# Minibinder replacements against a chytrid cytochrome b5 domain protein

The target, a cytochrome b5 heme-binding domain-containing protein from Chytridiomycetes: MSFGNIKPGEGPDLPPGDKVFTAAELAQYNGESEGKPIYLAVKGVVYDVTKSAQMYGPTGGYKNFAGKDASMALGKSSTKIEDCVGDYSTLSAEQLDVLNKWEAFFKKKYNILGTVARS

The starting design, an 80-residue minibinder: NFYFGKFESTVKEVLKVVMKPGGDVEEKVKEIREIMKNLSEEEQEEIFDLAIEFLMENGLFDYAFYVHIILKEYRRVRAQ

Modelled complex:
């Protein structure tokens, strides 16, 4: 018996954008605003995850990543909101390898919109 | 199509819990422990492995990784 036809996600369909987002701007795309896309950042690069709103939207398992740089959380394999910070300098070598696998995946699946401004 | 073997029904139940809206990781672990309460640790691990493999075969890596996060917490709770 099948789970239905779960389709693979399509890859990016736009060239990478070059917008520079402040943290406050990025936070506006947190899945809580009807009609707005859902964004998140990985290693400072902003991705459009709207097509995966089941996971990144307000009822999804990854809702806490929306509108944030999720780098440390991804490396830690954590969905806790306090781990959704861009400073991943405290990750172990193993955790950094996990983050790098996430980065490679995001580049293959989602449109890049720009980067998060350094403060 | 993906082959689940003898665990097809259980893998589907687990994936339904994983995929349903709402609920945090701890709540999903609680539901999955109930689904698998009469299975050995080896059988439980195989069911998670099948779920992850299925999602990976369908290009759903972020979903597969969510199952991995749930499995990590499941193992932690099982060990207590």
């Amino acid at each position: 018996m099948s789970f239905g036809n779960i389709k693979p996600g399509e890859g990016p369909d736009l060239p990478p954008g070059d917008k520079v987002f402040t943290a406050a701007e990025l936070a506006q795309y947190n899945g809580e605003s009807e009609g707005k896309p859902i964004y998140l950042a990985v290693k400072g690069v902003v991705y459009d995850v709207t097509k995966s709103a089941q996971m990144y939207g307000p009822t999804g398992g990854y809702k806490n990543f929306a509108g944030k740089d999720a780098s440390m959380a991804l490396g830690k394999s954590s969905t806790k909101i306090e781990d959704c910070v861009g400073d991943y300098s405290t990750l172990s070598a193993e955790q950094l390898d996990v983050l790098n696998k996430w980065e490679a995946f995001f580049k293959k699946k989602y449109n890049i919109l720009g980067t998060v401004a350094r403060s | 199509n993906f082959y689940f073997g003898k665990f097809e029904s259980t893998v589907k139940e687990v994936l339904k819990v994983v995929m349903k809206p709402g609920g945090d990781v701890e709540e999903k672990v609680k539901e999955i422990r109930e689904i698998m309460k009469n299975l050995s640790e080896e059988e439980q691990e195989e069911i998670f492995d099948l779920a992850i493999e299925f999602l990976m075969e369908n290009g759903l890596f972020d979903y597969a990784f969510y199952v991995h996060i749930i499995l990590k917490e499941y193992r932690r709770v099982r060990a207590q």

The site combines aromatic target residues, including Phe3, Tyr62, Trp102 and Phe105, with polar groups from Gln54, Tyr56, Lys109 and Tyr110. The binder lays its fourth helix across this surface, while its first helix and the following loop reach target Phe3, Gln54 and Thr59.

All structures and binding changes here are computed predictions, not laboratory measurements. Each mutant is made from and compared with the parent, meaning the best design so far.

## 1. Lys12Arg and Tyr66Leu

The computed result for Lys12Arg with Tyr66Leu is much weaker binding. In the parent, binder Lys12 rests against target Phe3, and binder Tyr66 against target Met55, Gly61 and Tyr62. The mutant cannot be placed reliably. Losing the broad ring is a plausible cause, but the two replacements cannot be separated.

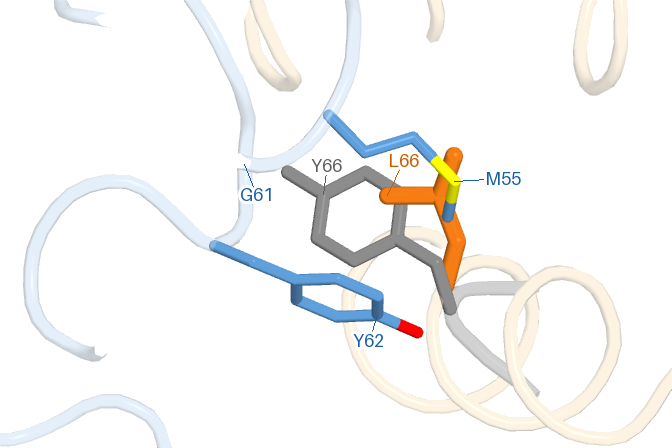
Tyr66Leu beside target Met55, Gly61 and Tyr62, with the old side chain gray, the new one orange and target residues blue. The close-ups each come from a single predicted structure, whose polar contacts are dashed; the text counts only contacts that most of the models share.

## 2. Glu8Gln and Tyr63Met

Next come Glu8Gln and Tyr63Met, together predicted to reduce binding sharply. Binder Glu8 has no consistent partner, whereas binder Tyr63 hydrogen-bonds to target Gln54 and lies against Met55. Methionine offers neither ring nor hydroxyl, which may explain why no dependable complex emerges, though Glu8Gln could contribute.

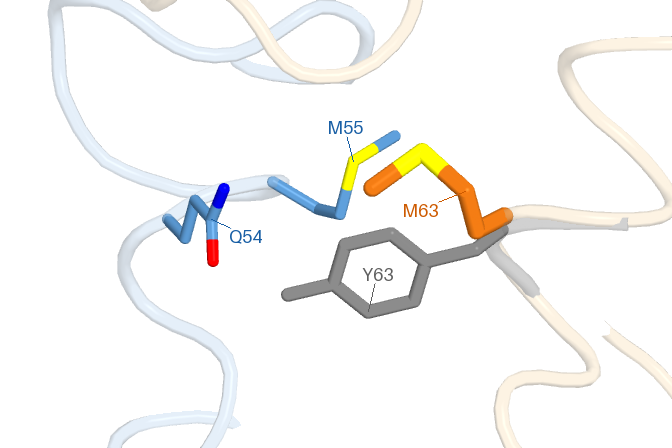
Tyr63Met, overlaid on the parent's pose, with target Gln54 and Met55.

## 3. Val25Thr and Lys72Asn

With Val25Thr and Lys72Asn in place, predicted binding falls. Val25, in the binder's second helix, grazes target Thr79, and Lys72, in its fourth, grazes target Lys76 and Ser77. Neither new residue holds a contact. Asparagine may be too short to reach, but either replacement could be responsible.

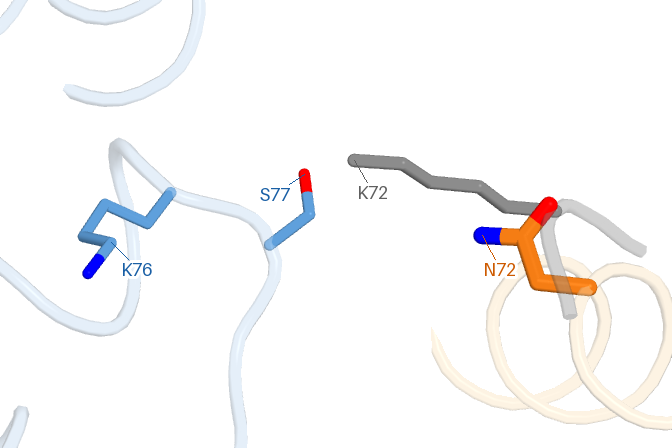
Lys72Asn with target Lys76 and Ser77.

## 4. Val11Arg and Pro21Gln

For Val11Arg with Pro21Gln, computed binding is essentially unaltered. Binder position 11 stays out of the interface. In the binder's loop, Pro21 only brushes target Thr59, while glutamine hydrogen-bonds to it and to the target's Gln54 backbone. Binder Phe61 also gains target Phe3. These extra contacts bring no evident benefit, and the parent stays.

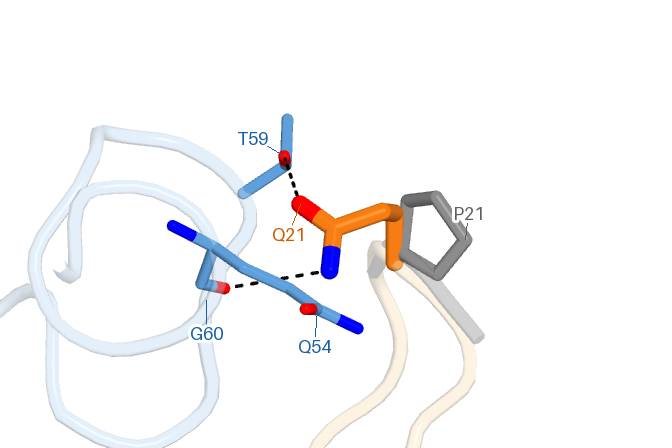
Pro21Gln with target Gln54, Thr59 and Gly60.

## 5. Phe61Trp

Phe61Trp is predicted to enhance binding. At the start of the binder's fourth helix, phenylalanine lies against target Phe105. Tryptophan keeps that contact and extends to target Phe3, Lys101 and Trp102, so the larger indole probably covers this aromatic patch more fully. This mutant becomes the parent.

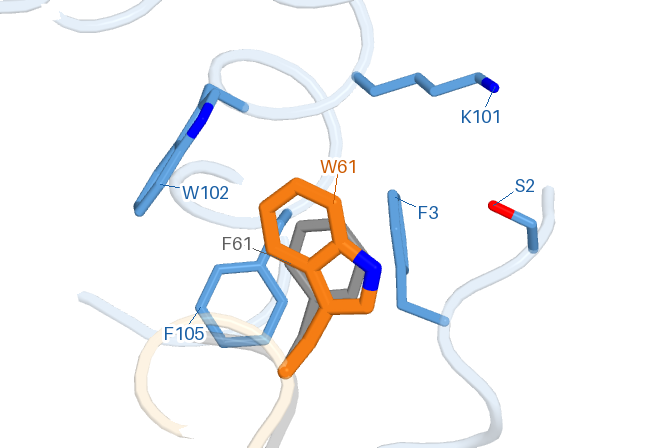
Phe61Trp with target Phe3, Lys101, Trp102 and Phe105.

## 6. Pro21Ala

With Pro21Ala in place, modelled binding falls. Proline and alanine both sit against target Thr59, so the contacts do not explain the loss. Proline restricts the backbone, and alanine may leave this binder loop less well organized.

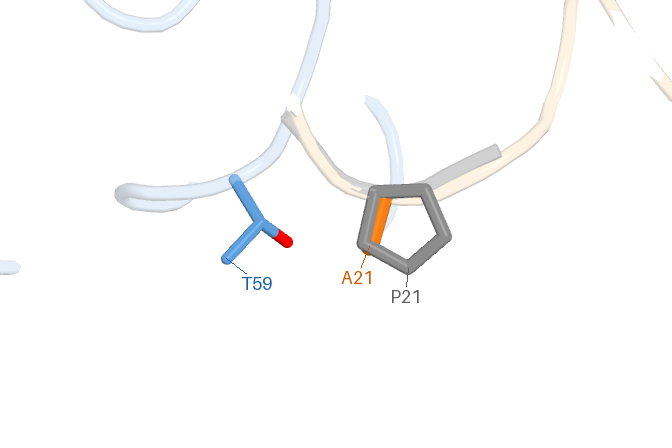
Pro21Ala beside target Thr59.

## 7. Pro21Val

Computed binding for Pro21Val is much weaker. Valine only skims target Thr59, and binder Asp62 loses its packing against target Trp102, although binder Tyr63 gains a hydrogen bond to target Gln54. A branched side chain may fit the loop poorly and disturb how the rest of the binder sits.

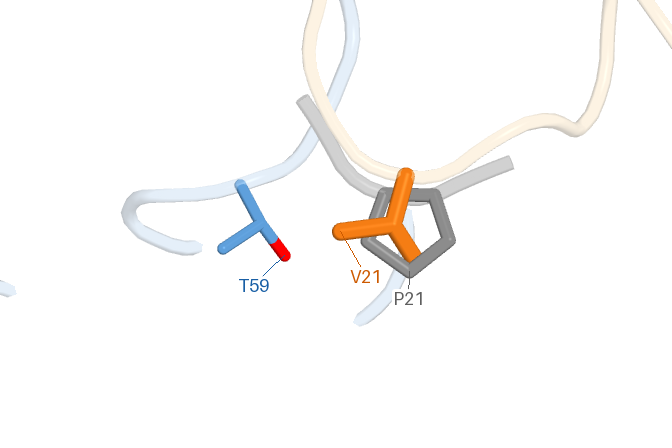
Pro21Val beside target Thr59.

## 8. Pro21Ser and Tyr63Arg

For Pro21Ser with Tyr63Arg, the prediction is greatly reduced binding. The serine hydrogen-bonds to target Thr59, and the arginine to target Gln54 while staying against Met55. Binder Asp62, however, loses its bond to target Tyr56. New peripheral bonds may not repay a disturbed central one, though neither replacement is isolated here.

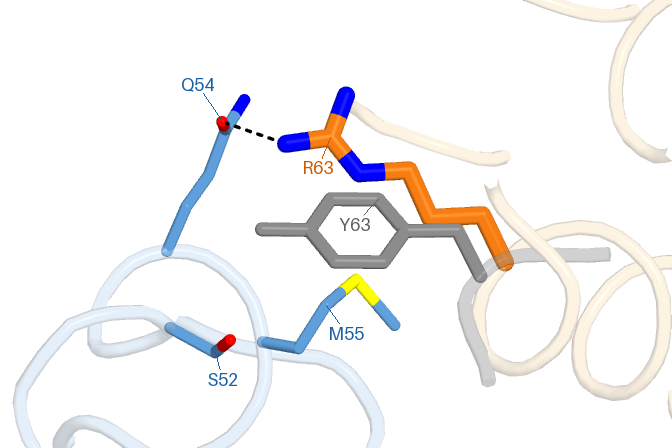
Tyr63Arg with target Ser52, Gln54 and Met55.

## 9. Met19Leu and Phe65Lys

With Met19Leu and Phe65Lys in place, predicted binding falls steeply, and the binder's placement becomes uncertain. In the parent, binder Met19 brushes target Gln54 and Met55, while binder Phe65 sits against target Ser77 and Trp102. Burying a charge where that ring was seems the likelier problem, though Met19Leu may share the blame.

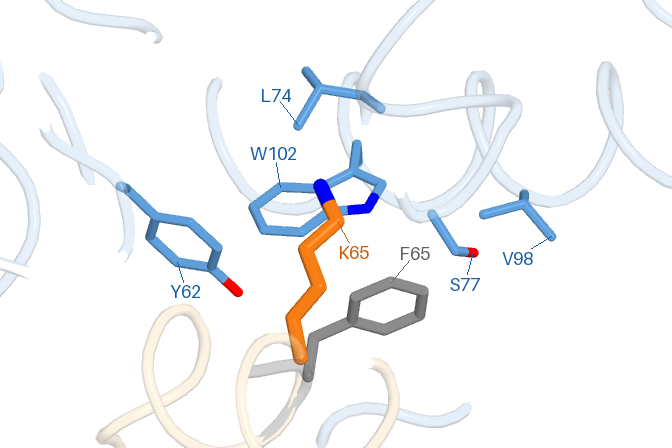
Phe65Lys, overlaid on the parent's pose, with target Tyr62, Leu74, Ser77, Val98 and Trp102.

## 10. Asp62Arg

The calculation for Asp62Arg gives far weaker binding. Binder Asp62 hydrogen-bonds to target Tyr56 and Tyr110 and forms a salt bridge with Lys109. Arginine yields no trustworthy arrangement of the complex, presumably because it brings bulk and positive charge to a site organized around a carboxylate.

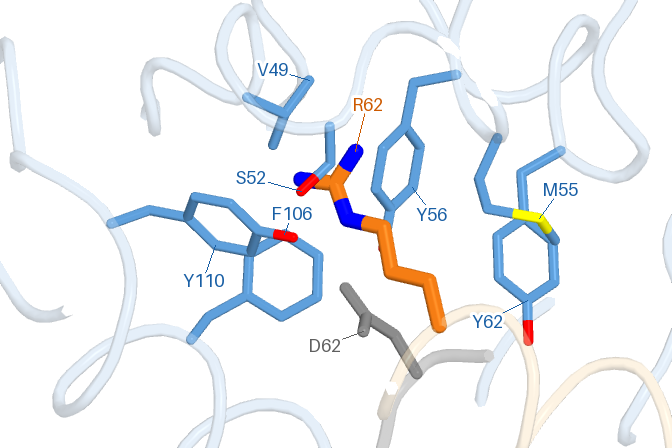
Asp62Arg, overlaid on the parent's pose, with target Met55, Tyr56, Tyr62 and Tyr110.

## 11. His68Glu

Turning to His68Glu, the prediction is enhanced binding. Neither residue holds a steady target contact from this fourth-helix position. The binder shifts, its Phe65 gaining target Phe105 and its Asp62 losing target Trp102. The contacts offer no clear explanation, and the effect may be indirect or electrostatic. Glu68 joins Trp61 in the parent.

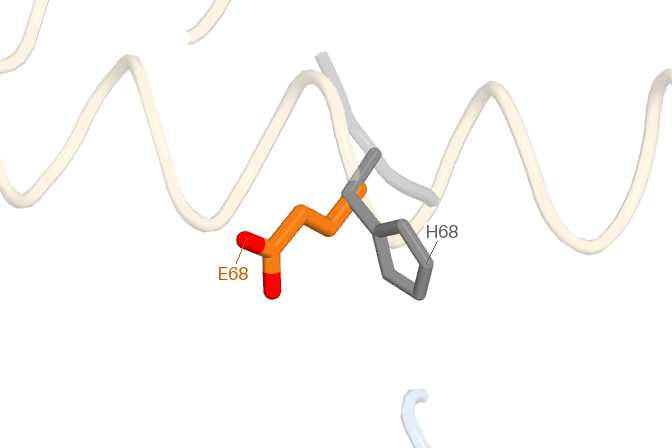
His68Glu, with no target residue near enough to be drawn.

## 12. Met56Glu

With Met56Glu in place, predicted binding stays about level. The methionine, in the binder's third helix, has no regular partner, and glutamate just reaches target Lys101. Binder Asp62 also gains packing against target Tyr56. Glutamate and lysine have complementary charges, but so glancing an encounter probably adds little. The parent is kept.

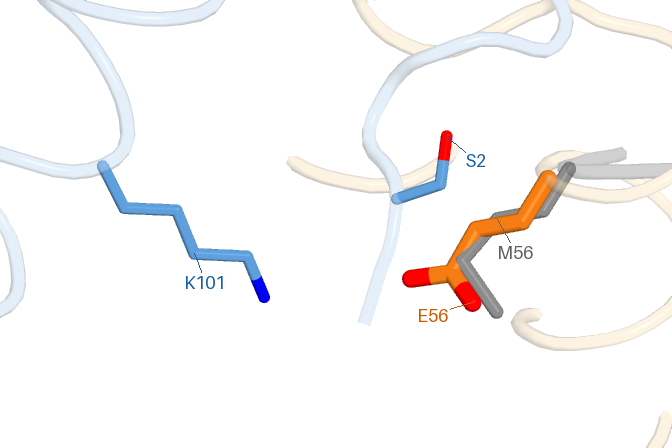
Met56Glu with target Ser2 and Lys101.

## 13. Asp62Glu

Computed binding for Asp62Glu is about the same. Glutamate preserves the hydrogen bonds and salt bridge, and its longer chain adds packing against target Tyr56, Tyr62 and Trp102. The binder shifts so that its Trp61 meets target Gly4 and its Phe65 trades target Phe105 for Met1. Gains and losses may cancel, and the parent keeps aspartate.

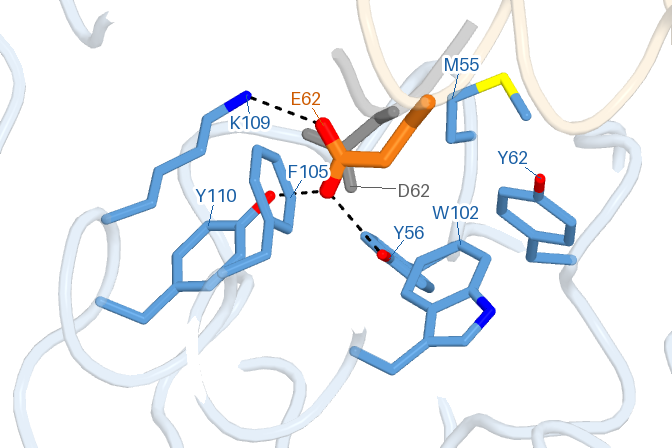
Asp62Glu with target Tyr56, Tyr62, Trp102, Phe105, Lys109 and Tyr110.

## 14. Pro21Asn and Phe65Gln

Pro21Asn with Phe65Gln is predicted to reduce binding severely. Binder position 21 makes only glancing contact before and after. Binder Phe65 lies against target Lys101, Trp102 and Phe105, of which glutamine retains only Trp102. Lost aromatic packing is a reasonable explanation, but replacing Pro21 alone has also been costly.

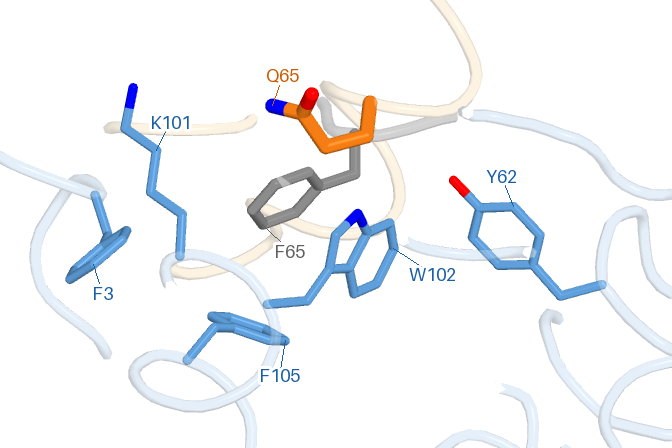
Phe65Gln with target Lys101, Trp102 and Phe105.

## 15. Met56Glu and Asp62Glu

With Met56Glu and Asp62Glu both in place, predicted binding rises. Binder Glu62 makes the same broader contacts as in mutant 13, again with a shift in pose, while binder Glu56 brushes target Ser2. Neither replacement helps alone, so the benefit appears to need the pair, for reasons the contacts leave unclear. Both are carried into the new parent.

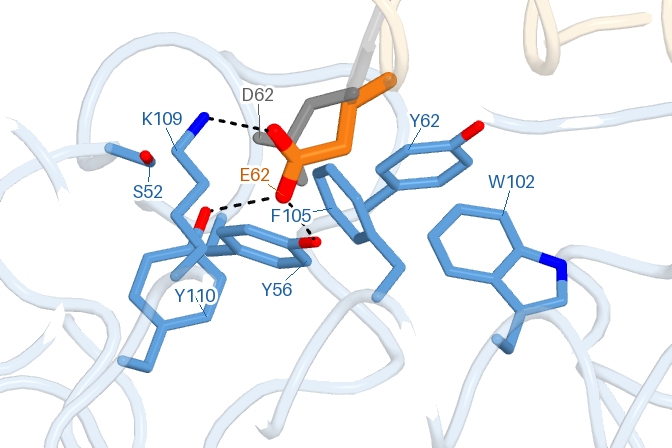
Asp62Glu in the double mutant, with target Tyr56, Tyr62, Trp102, Lys109 and Tyr110.

## 16. Glu62Asp and Phe65Tyr

Glu62Asp with Phe65Tyr gives much weaker computed binding. Aspartate keeps the polar network but loses packing against target Tyr62 and Trp102. At binder position 65, tyrosine keeps target Trp102 but gives up Met1, Ser77 and Val98. Its hydroxyl may be hard to accommodate, although the reversion also breaks up the glutamate pair.

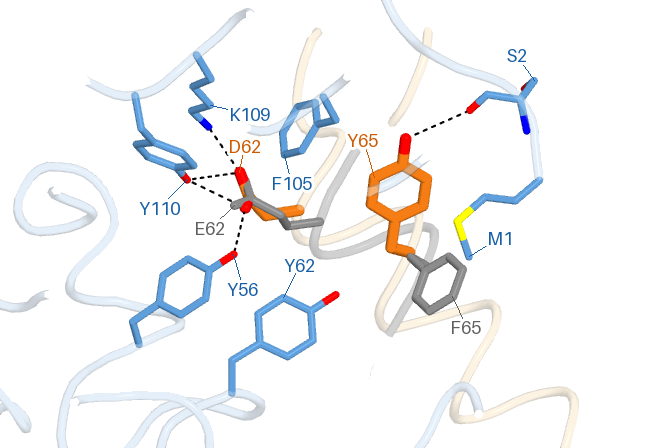
Glu62Asp and Phe65Tyr with target Met1, Tyr56, Tyr62, Phe105, Lys109 and Tyr110.

## 17. Glu62Ala

For Glu62Ala, the prediction is a large reduction in binding. Alanine keeps the backbone hydrogen bond to target Tyr62 and touches Met55, but cannot bond to Tyr56, Tyr110 or Lys109. Nearby packing also rearranges. As with arginine at this position, the missing carboxylate is the likely cause.

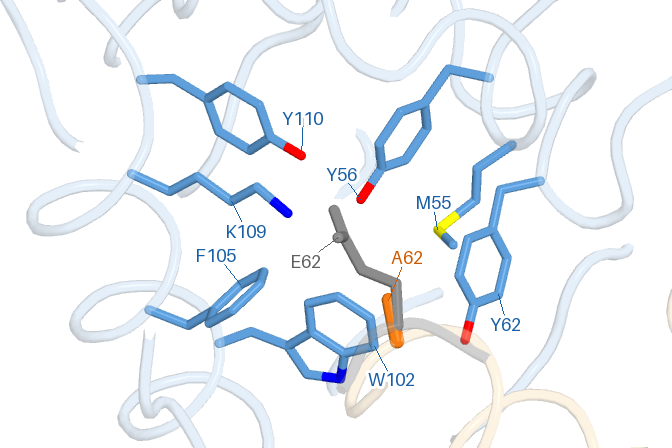
Glu62Ala with target Met55, Tyr56, Tyr62, Lys109 and Tyr110.

## 18. Gly22Tyr

With Gly22Tyr in place, modelled binding drops sharply. Binder Gly22 makes a backbone-to-backbone hydrogen bond with target Thr59, which tyrosine merely grazes, and binder Ile69 loses target Thr79. Glycine probably allows a loop conformation or a close approach that a bulky residue cannot match.

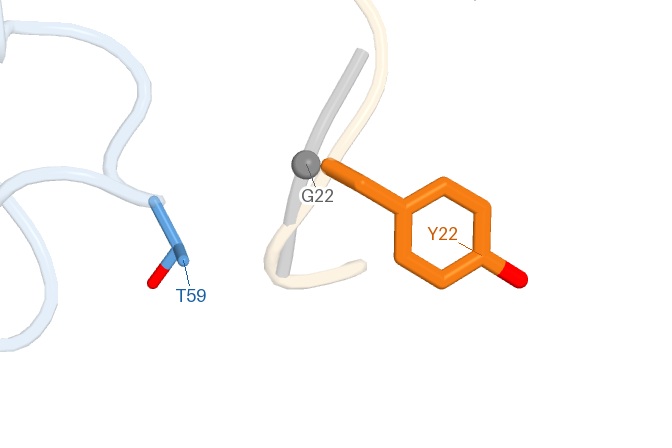
Gly22Tyr beside target Thr59.

## The best design and what the target wants

The best design is mutant 15, which carries Met56Glu, Phe61Trp, Asp62Glu and His68Glu. It has a confidently modelled interface and is predicted to bind far better than the starting design.

Its sequence: NFYFGKFESTVKEVLKVVMKPGGDVEEKVKEIREIMKNLSEEEQEEIFDLAIEFLEENGLWEYAFYVEIILKEYRRVRAQ

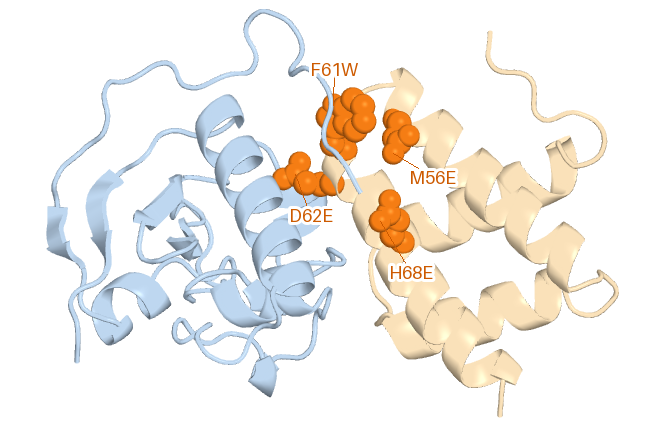
The final complex, with the target pale blue, the binder pale orange and side chains that differ from the start as orange spheres.

The predictions favor an interface carried by the binder's fourth helix, with an acid at position 62 meeting target Tyr56, Tyr110 and Lys109. Aspartate and glutamate both serve, and glutamate comes out ahead when paired with binder Glu56. Glutamate is also favored over histidine at binder position 68, which touches target Met1 in the final complex.

Around the central acid, they favor aromatic side chains: tryptophan at binder position 61 against target Phe3 and Phe105, phenylalanine at 65 against target Val98 and Trp102, and tyrosines at 63 and 66 around target Met55. The evidence for those last three positions comes only from double mutants. Farther along, binder Ile69 supplies nonpolar packing against target Ser77 and Thr79, and binder Lys72 reaches the backbone of target Lys76.

In the binder's loop, the predictions favor keeping Pro21 and Gly22 beside target Thr59, although glutamine at 21 is tolerated in one double mutant. They argue against removing or reversing the charge at binder position 62, adding bulk at 22 and, more tentatively, putting polar groups at 65.